# A nanobody against a phage gp6-like head-tail connector protein

The target was a phage gp6-like head-tail connector protein from Ruminococcus, possibly a single domain of it. The site lay across its helices, an adjoining loop and its C-terminal tail.

Target sequence: MQQALFEEVKNQLNITWSDEATDRKINSIIARAIGVLNGYAGQVLDINVDENINGDAQLLIDCCRYIYNDCFEDFEKNYHSQLFALRARCQIEEMSGGSV

Starting nanobody sequence: QVQLVESGGGSVQAGGSLRLSCAASGSTDGIYIMGWFRQAPGKEREGVAALYYDDGKTYYADSVKGRFTVSLDNAKNTVYLQMNSLKPEDTALYYCAAIIQSPYGGGGYLDEIYWGQGTQVTVSA

Backbone model:
């Protein structure tokens, strides 16, 4: 759900205020981060931010933090293993079961 | 914190067999997937076979299903790829990979991947 993701991104960025410019900036950052992660995954990810934030959602939020702080170049270096784990898992999910 | 050591690559004629091994050592508690990937020259790396640790289910690319078998020796933390009925199209650099769920603050996890150095498999017509 986009609103729940928006609120969780603001929460982890310690943004406690709301105005039109801030909200547009955060929504733009989220859209960019989704594009980045979908690019690595090779598919559209199902992001879930319910009470228990799953690993893909946390990776997205961390990407948003780096973009927000003008540090995106460091995100890809620092999260190299996590991004390629995402890609590898998605490649495996495209394969068919064999042990049956 | 995980090291993967691969062995078993080599050259073989079409129709032959090879067995690849990948021994995992270090902090292996969080491994939940071990898999084999391959990359032929000029192509993207592709998944070949994978094994999930928790339920033992295995998955295969359509191009290798029925010819390749992935298995785990849990006591040795070693995953194997038995490759039978090899074809020239199977020629590639084969990589072992381990996907680890690493703890992240607040009770969640982030996945990390570790790769071996790769072992060359060459299949002659």
């Amino acid at each position: 759900m986009q609103q729940a993701l928006f609120e969780e991104v603001k929460n982890q960025l310690n943004i406690t205020w709301s105005d039109e410019a801030t909200d547009r900036k955060i929504n733009s950052i989220i859209a960019r981060a989704i594009g980045v992660l979908n690019g690595y995954a090779g598919q559209v990810l199902d992001i879930n931010v319910d009470e228990n934030i799953n690993g893909d959602a946390q990776l997205l939020i961390d990407c948003c933090r780096y973009i927000y702080n003008d540090c995106f170049e460091d995100f890809e270096k620092n999260y190299h293993s996590q991004l390629f784990a995402l890609r590898a898992r998605c490649q495996i999910e495209e394969m068919s079961g064999g042990s049956v | 914190q995980v090291q993967l050591v691969e062995s078993g690559g080599g050259s073989v004629q079409a129709g032959g067999s090879l067995r690849l091994s990948c021994a995992a050592s270090g902090s292996t508690d969080g491994i939940y997937i071990m898999g084999w990937f391959r990359q032929a020259p000029g192509k993207e790396r592709e998944g070949v076979a994978a094994l999930y640790y928790d339920d033992g289910k295995t998955y295969y690319a359509d191009s290798v299903k029925g010819r390749f078998t992935v298995s785990l020796d849990n006591a040795k933390n070693t995953v194997y790829l038995q490759m039978n009925s090899l074809k020239p199209e199977d020629t590639a650099l084969y990589y072992c990979a381990a996907i680890i769920q690493s703890p992240y603050g607040g009770g969640g996890y982030l996945d990390e991947i570790y790769w071996g150095q790769g072992t060359q498999v060459t299949v002659s017509a």

Residues are numbered sequentially along each chain, without an antibody numbering scheme. All structures and binding changes described here were computed, and none was measured.

In the starting model, the nanobody's CDR3 lay against target residues Gln58, Leu59, Asp62 and the helix running from Ser81 to Arg89. Framework and CDR2 residues covered the target's Ile92 and followed its tail. Each step was compared with the reference, the best design up to that point.

## CDR3 and the target's helices

Step 1 made the change Y104K, which was predicted to strengthen binding. The binder's tyrosine had rested against target Gln58 and hydrogen-bonded to Asp62, whereas the lysine held no persistent contact in this model. A positive charge near that aspartate might be favorable, but the contacts themselves did not explain the gain. This design became the reference.

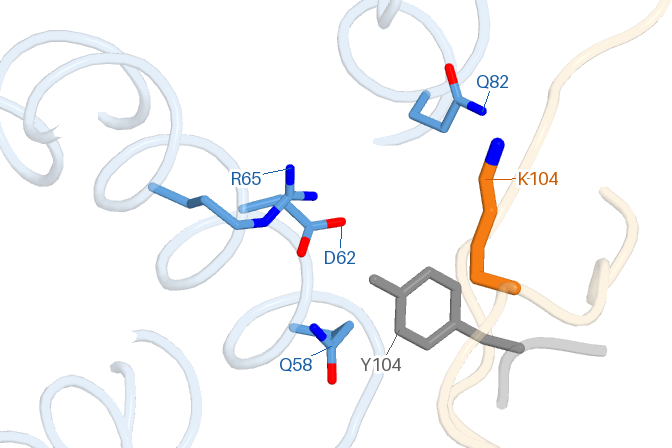
Y104K beside target Gln58, Asp62, Arg65 and Gln82, with the old side chain gray, the new one orange and target residues blue. Dashes in these pictures mark polar contacts in a single prediction; the text follows the consensus of the predictions, so the two can differ.

Step 2 combined Y109L and L110T, and the modelled interaction got weaker. Binder position 109 only grazed target Gly55 and Gln58 with either side chain. Leu110, however, had nestled against the target's Gln58, Leu59 and Gln82, and the smaller, more polar threonine reached only Gln58. Lost nonpolar packing was a plausible cause, although the two changes could not be separated. Neither was kept.

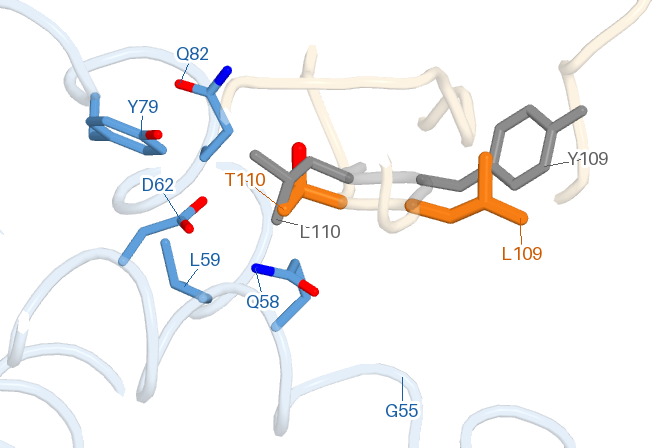
Y109L and L110T with target Gly55, Gln58, Leu59, Asp62, Tyr79 and Gln82.

In step 3, G108S and D111E together were predicted to boost binding. The binder's Gly108 had scarcely met the target, but serine lay against target Ile53 and hydrogen-bonded to Gln58. Asp111, paired with target Arg89 in the starting model, made only glancing contacts in the reference. Glutamate, one methylene longer, packed against that arginine and formed a salt bridge. The binder's Tyr109 also settled onto target Asn54 and Gly55. Either change could have helped, and both entered the reference.

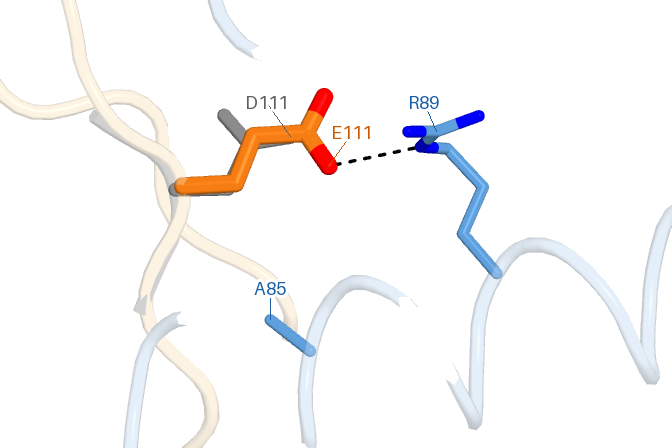
D111E with target Ala85 and Arg89.

With K104M and I113H, step 4 was predicted to bind far more weakly. In the reference, the binder's Lys104 now touched target Gln58 and formed a salt bridge with Asp62, though it sat near the like-charged Arg65. Binder Ile113 lay on target Ser81, Phe84 and Ala85. The variant could not be placed reliably, so its contacts were unknown. Removing the charge or putting a polar ring on a largely nonpolar patch might each have been costly, and both changes were dropped.

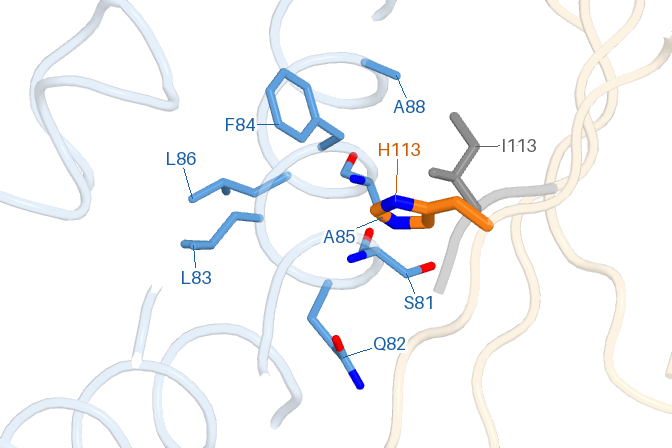
I113H, laid onto the earlier design's pose, with target Ser81 to Leu86 and Ala88.

Step 5, S108T with L110G, underperformed badly in silico. Threonine touched target Tyr79 in place of the serine's contacts with Ile53 and Gln58. Glycine, lacking a side chain, gave up all of the leucine's packing and merely brushed target Gly55. The salt bridge from binder Lys104 also disappeared, suggesting that the loop had shifted. The reference stood.

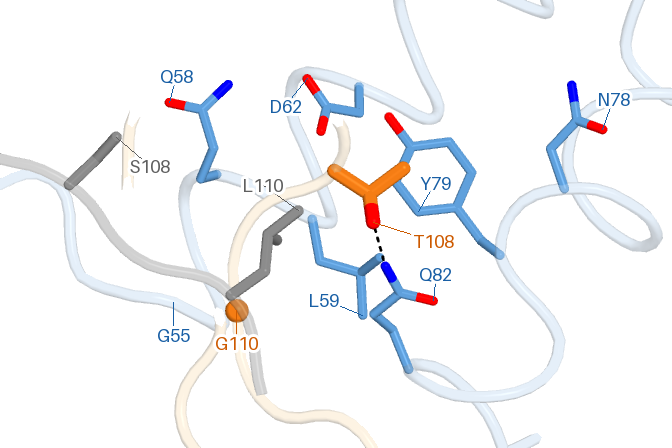
S108T and L110G with target Gly55, Gln58, Leu59, Asp62, Asn78, Tyr79 and Gln82.

Step 6 tested L110V alone, and it was predicted to weaken binding sharply. Valine is nonpolar like leucine but shorter, and it lost target Gln58 and Leu59 while only skimming Gln82. The hydrogen bond from binder Ser108 to target Gln58 went as well. Leucine's reach therefore seemed to support its neighbors as well as its own packing, and it was retained.

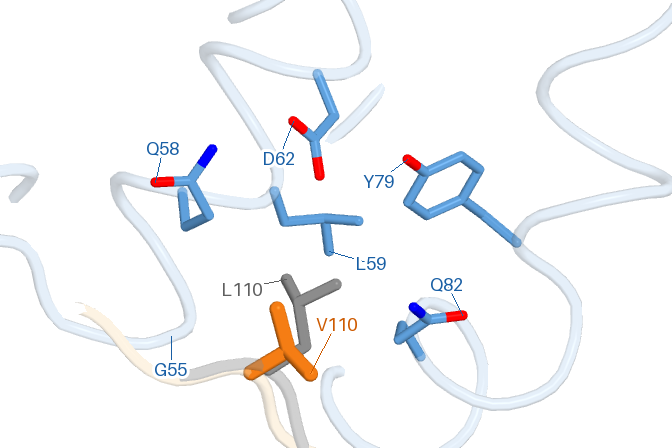
L110V with target Gly55, Gln58, Leu59, Asp62, Tyr79 and Gln82.

## CDR2 and the flanks of the CDR3 interface

Step 7 paired D54A with I113L and left predicted binding about the same. Binder position 54, in CDR2, had no lasting target contact before or after. Leu113 kept the backbone hydrogen bond to target Ser81 and the packing on Phe84 and Ala85, while trading packing on Ser81 for Ala88. That looked like an even exchange between similar side chains, and the pair was not adopted.

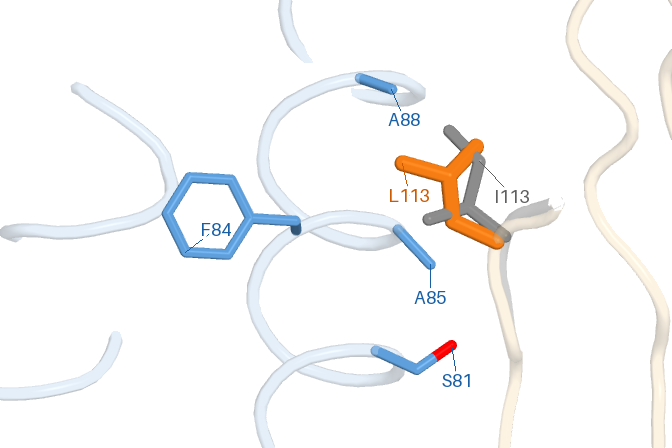
I113L with target Ser81, Phe84, Ala85 and Ala88.

The design from step 8, carrying G106P and G107N, was predicted to bind more tightly. Binder position 106 stayed clear of the target, but Asn107 formed a backbone-to-backbone hydrogen bond with target Ile53, which glycine had only grazed. The binder's Tyr109 gained a second such bond to Ile53. Since both bonds used the main chain, replacing two flexible glycines may have favored a loop shape suited to this edge of the target. The pair joined the reference, with their individual contributions unresolved.

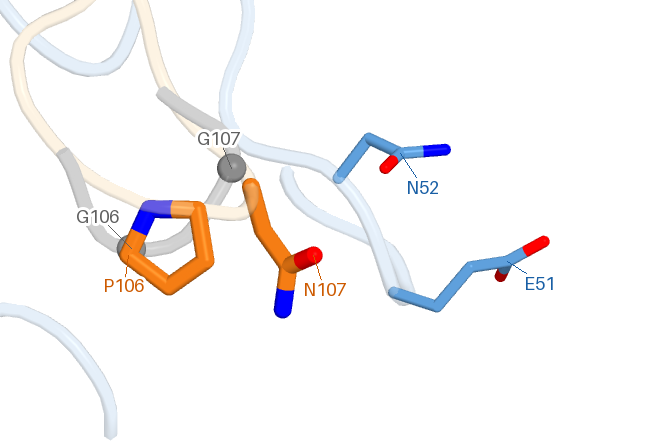
G106P and G107N with target Glu51 and Asn52.

Step 9 made I113L by itself, and the modelled interaction was essentially unchanged. Leucine preserved the backbone bond to target Ser81 and the contacts with Phe84 and Ala85, and it added Ala88. The patch apparently accepted either aliphatic isomer, and the extra contact brought no clear benefit. Isoleucine stayed.

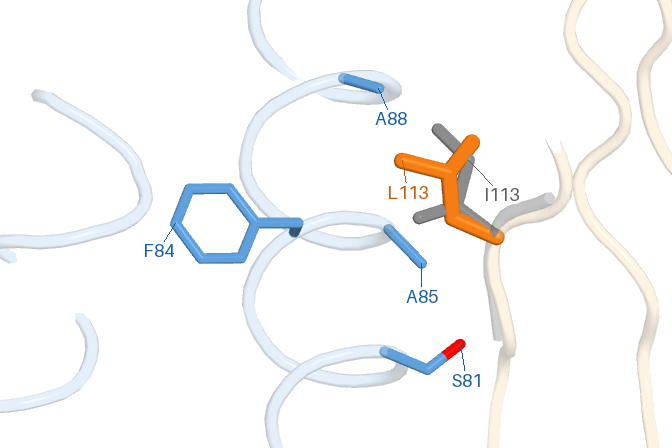
I113L with target Ser81, Phe84, Ala85 and Ala88.

Step 10 introduced A50Y and L110F, which were predicted to diminish binding greatly. The binder's small Ala50 had sat against target Ile92, and Leu110 against target Gln58 and Leu59. No dependable pose emerged for the variant. Either aromatic ring might have crowded a closely fitting surface, but that remained an inference, and both were discarded.

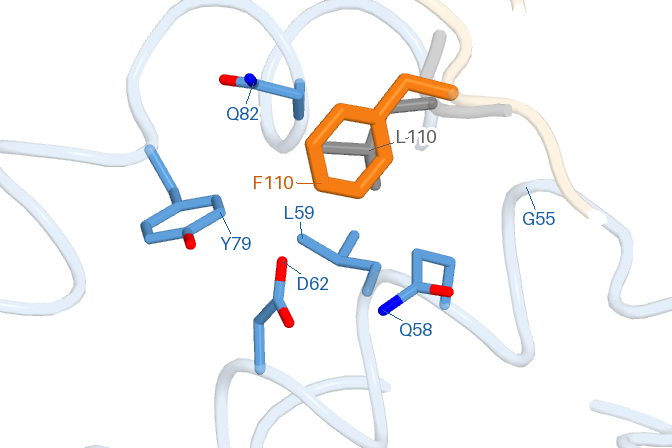
L110F with target Gly55, Gln58, Leu59, Asp62, Tyr79 and Gln82.

## CDR2 and the target's tail

Y59I, in step 11, made little difference to predicted binding. The binder's tyrosine had lain along target Met95, Ser96 and Gly97, and isoleucine kept the first two. Backbone hydrogen bonds from binder Thr58 to target Gly98 and from binder Tyr60 to target Ser96 were lost, while binder Ala61 gained contact with target Met95. The tail seemed able to rearrange at little cost. The reference kept its tyrosine.

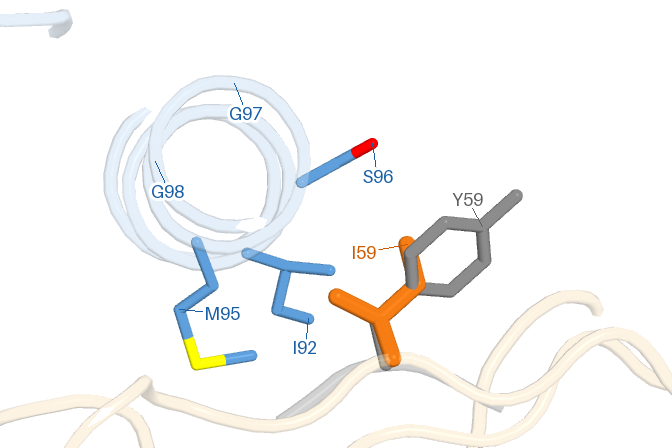
Y59I with target Ile92, Met95, Ser96, Gly97 and Gly98.

Step 12 joined A50T to T58I, and the design underperformed in silico. Thr50 still touched target Ile92, but Ile58 lost the backbone bond to target Gly98. The binder's Tyr59 and Tyr60 also shed contacts with the tail. Because the same bond had vanished harmlessly in step 11, its loss was an incomplete explanation, and added bulk at position 50 may have contributed. Neither change was carried forward.

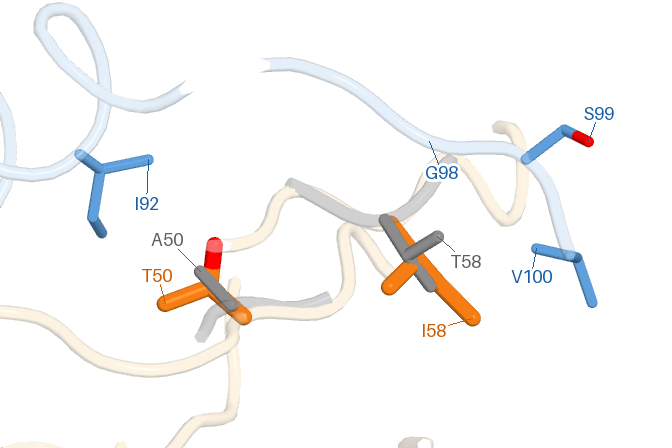
A50T and T58I with target Ile92, Gly98, Ser99 and Val100.

## Around the target's Ile53 to Leu59

Step 13 applied L110V to the current reference, and the modelled interaction weakened. Valine held on to target Gln58 but missed Leu59, which leucine had reached. The penalty was milder than in step 6, perhaps because the loop now had backbone bonds to target Ile53. Leucine remained in place.

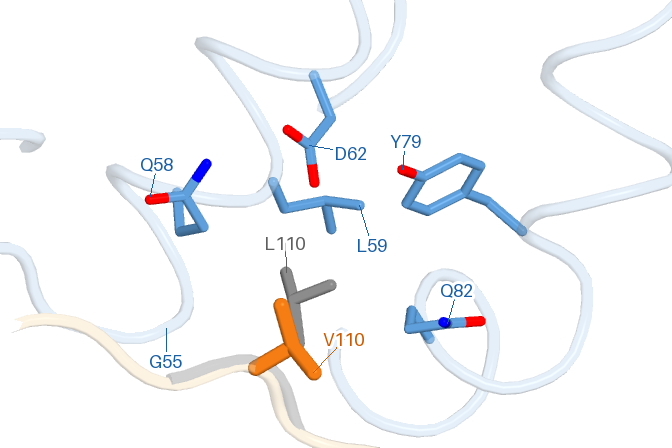
L110V with target Gly55, Gln58, Leu59, Asp62, Tyr79 and Gln82.

In step 14, Y52E and Y109E were predicted to weaken binding. The binder's Glu52 lost the tyrosine's contact with target Ile92. Glu109 lost both the backbone bond to target Ile53 and the packing on Asn54 and Gly55. Carboxylates were probably poor substitutes for broad rings on these uncharged surfaces, though the cost could not be apportioned. The pair was set aside.

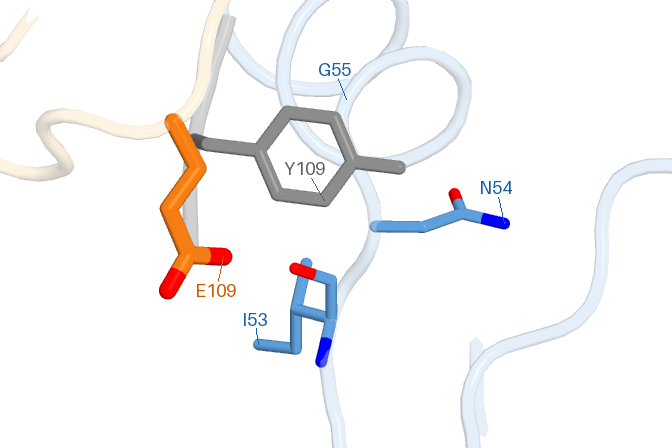
Y109E with target Ile53, Asn54 and Gly55.

The step 15 variant, N107F with Y109G, was predicted to bind more weakly. Both backbone bonds to target Ile53 disappeared. Phe107 found no stable partner, Gly109 only brushed target Gly55, and the binder's Ser108 slipped off target Ile53. This stretch of CDR3 appeared to have loosened as a unit, and the reference was unchanged.

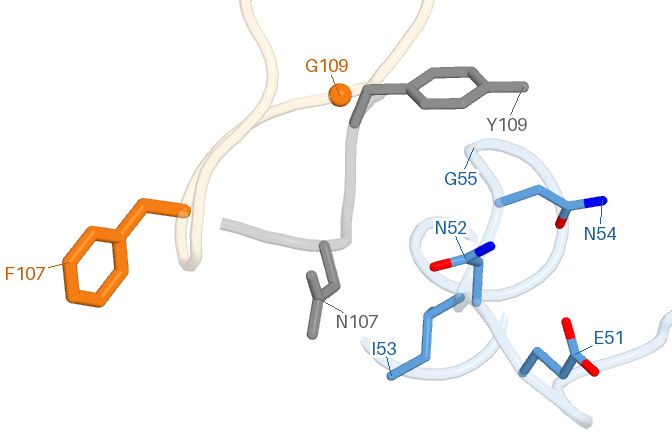
N107F and Y109G with target Glu51, Asn52, Ile53, Asn54 and Gly55.

Step 16 isolated Y109S, which was predicted to diminish binding. Serine made only faint contacts, losing the packing on target Asn54 and Gly55 and the backbone bond to Ile53. A side chain can thus influence a bond that it does not itself make, here probably because the ring held the main chain in position. Tyrosine was kept.

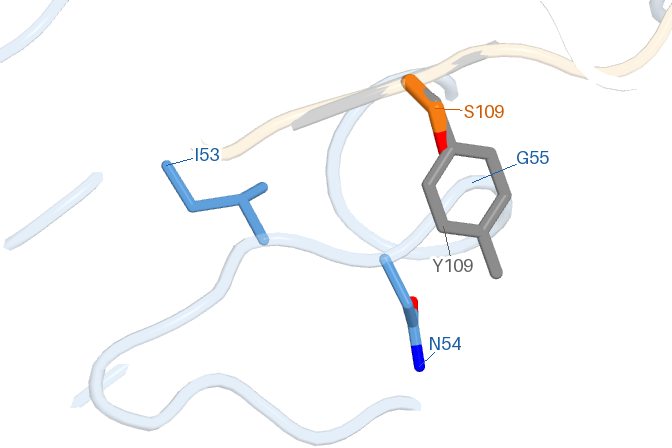
Y109S with target Ile53, Asn54 and Gly55.

With L110N in step 17, the modelled interaction got much weaker. Asparagine resembles leucine in shape but ends in a polar amide. It lost target Leu59 and only skimmed Gln58, Asp62 and Gln82. Together with the valine results, this suggested that the position needed both reach and nonpolar character. The change was dropped.

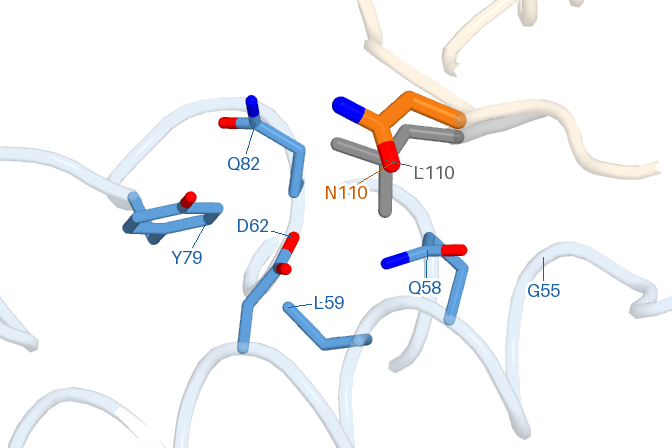
L110N with target Gly55, Gln58, Leu59, Asp62, Tyr79 and Gln82.

Step 18, T58A with Y109R, underperformed the reference in silico. The binder's Ala58 lost the backbone bond to target Gly98. Arg109 preserved the backbone bond to target Ile53 but not the packing on Asn54 and Gly55. This fitted a role for the tyrosine ring beyond supporting that bond, although T58A may have shared the blame. Neither change was adopted.

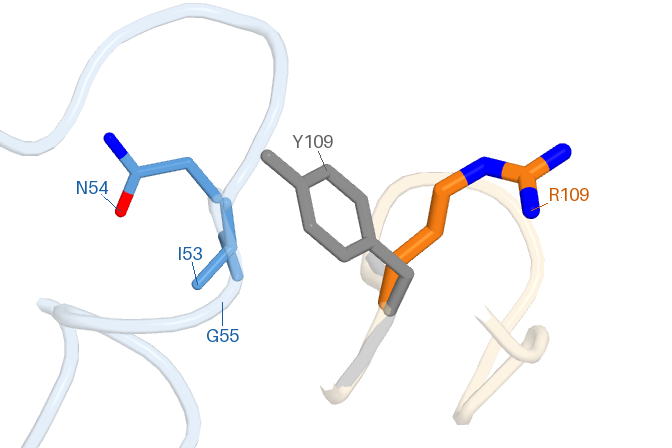
Y109R with target Ile53, Asn54 and Gly55.

## The assembled interface

The best design was the one from step 8, carrying Y104K, G106P, G107N, G108S and D111E, all in CDR3. It was predicted to bind far more tightly than the starting nanobody, and its interface was modelled with confidence.

Final nanobody sequence: QVQLVESGGGSVQAGGSLRLSCAASGSTDGIYIMGWFRQAPGKEREGVAALYYDDGKTYYADSVKGRFTVSLDNAKNTVYLQMNSLKPEDTALYYCAAIIQSPKGPNSYLEEIYWGQGTQVTVSA

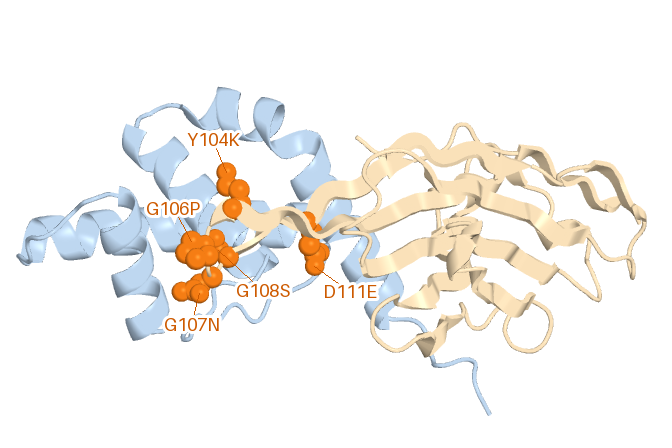
The final complex, with the target pale blue, the binder pale orange and side chains that differ from the start shown as orange spheres.

## What the target wants from a binder

The predictions favored a CDR3 that paired its backbone with target Ile53 and packed closely across the neighboring surface. The clearest preferences were leucine at binder position 110, against target Gln58 and Leu59, and tyrosine at 109, over target Asn54 and Gly55. Every design that replaced either one fared worse.

Around those two, the models favored Pro106 with Asn107 in place of glycines, and Ser108 with Glu111 to engage target Gln58 and Arg89. Each was supported only as a pair. Lysine outperformed tyrosine at binder position 104, although its contacts varied between models. Position 113 accepted isoleucine or leucine against target Phe84 and Ala85.

Elsewhere, the best model covered target Ile92 with binder Phe37, Ala50 and Tyr52, and followed the tail with binder residues 58 to 60, where position 59 tolerated isoleucine. The predictions argued against shorter or polar side chains at 110 and against giving up the ring at 109. Paired changes also suggested caution over added bulk at 50 or 110, charge at 52, replacing Thr58, and histidine at 113.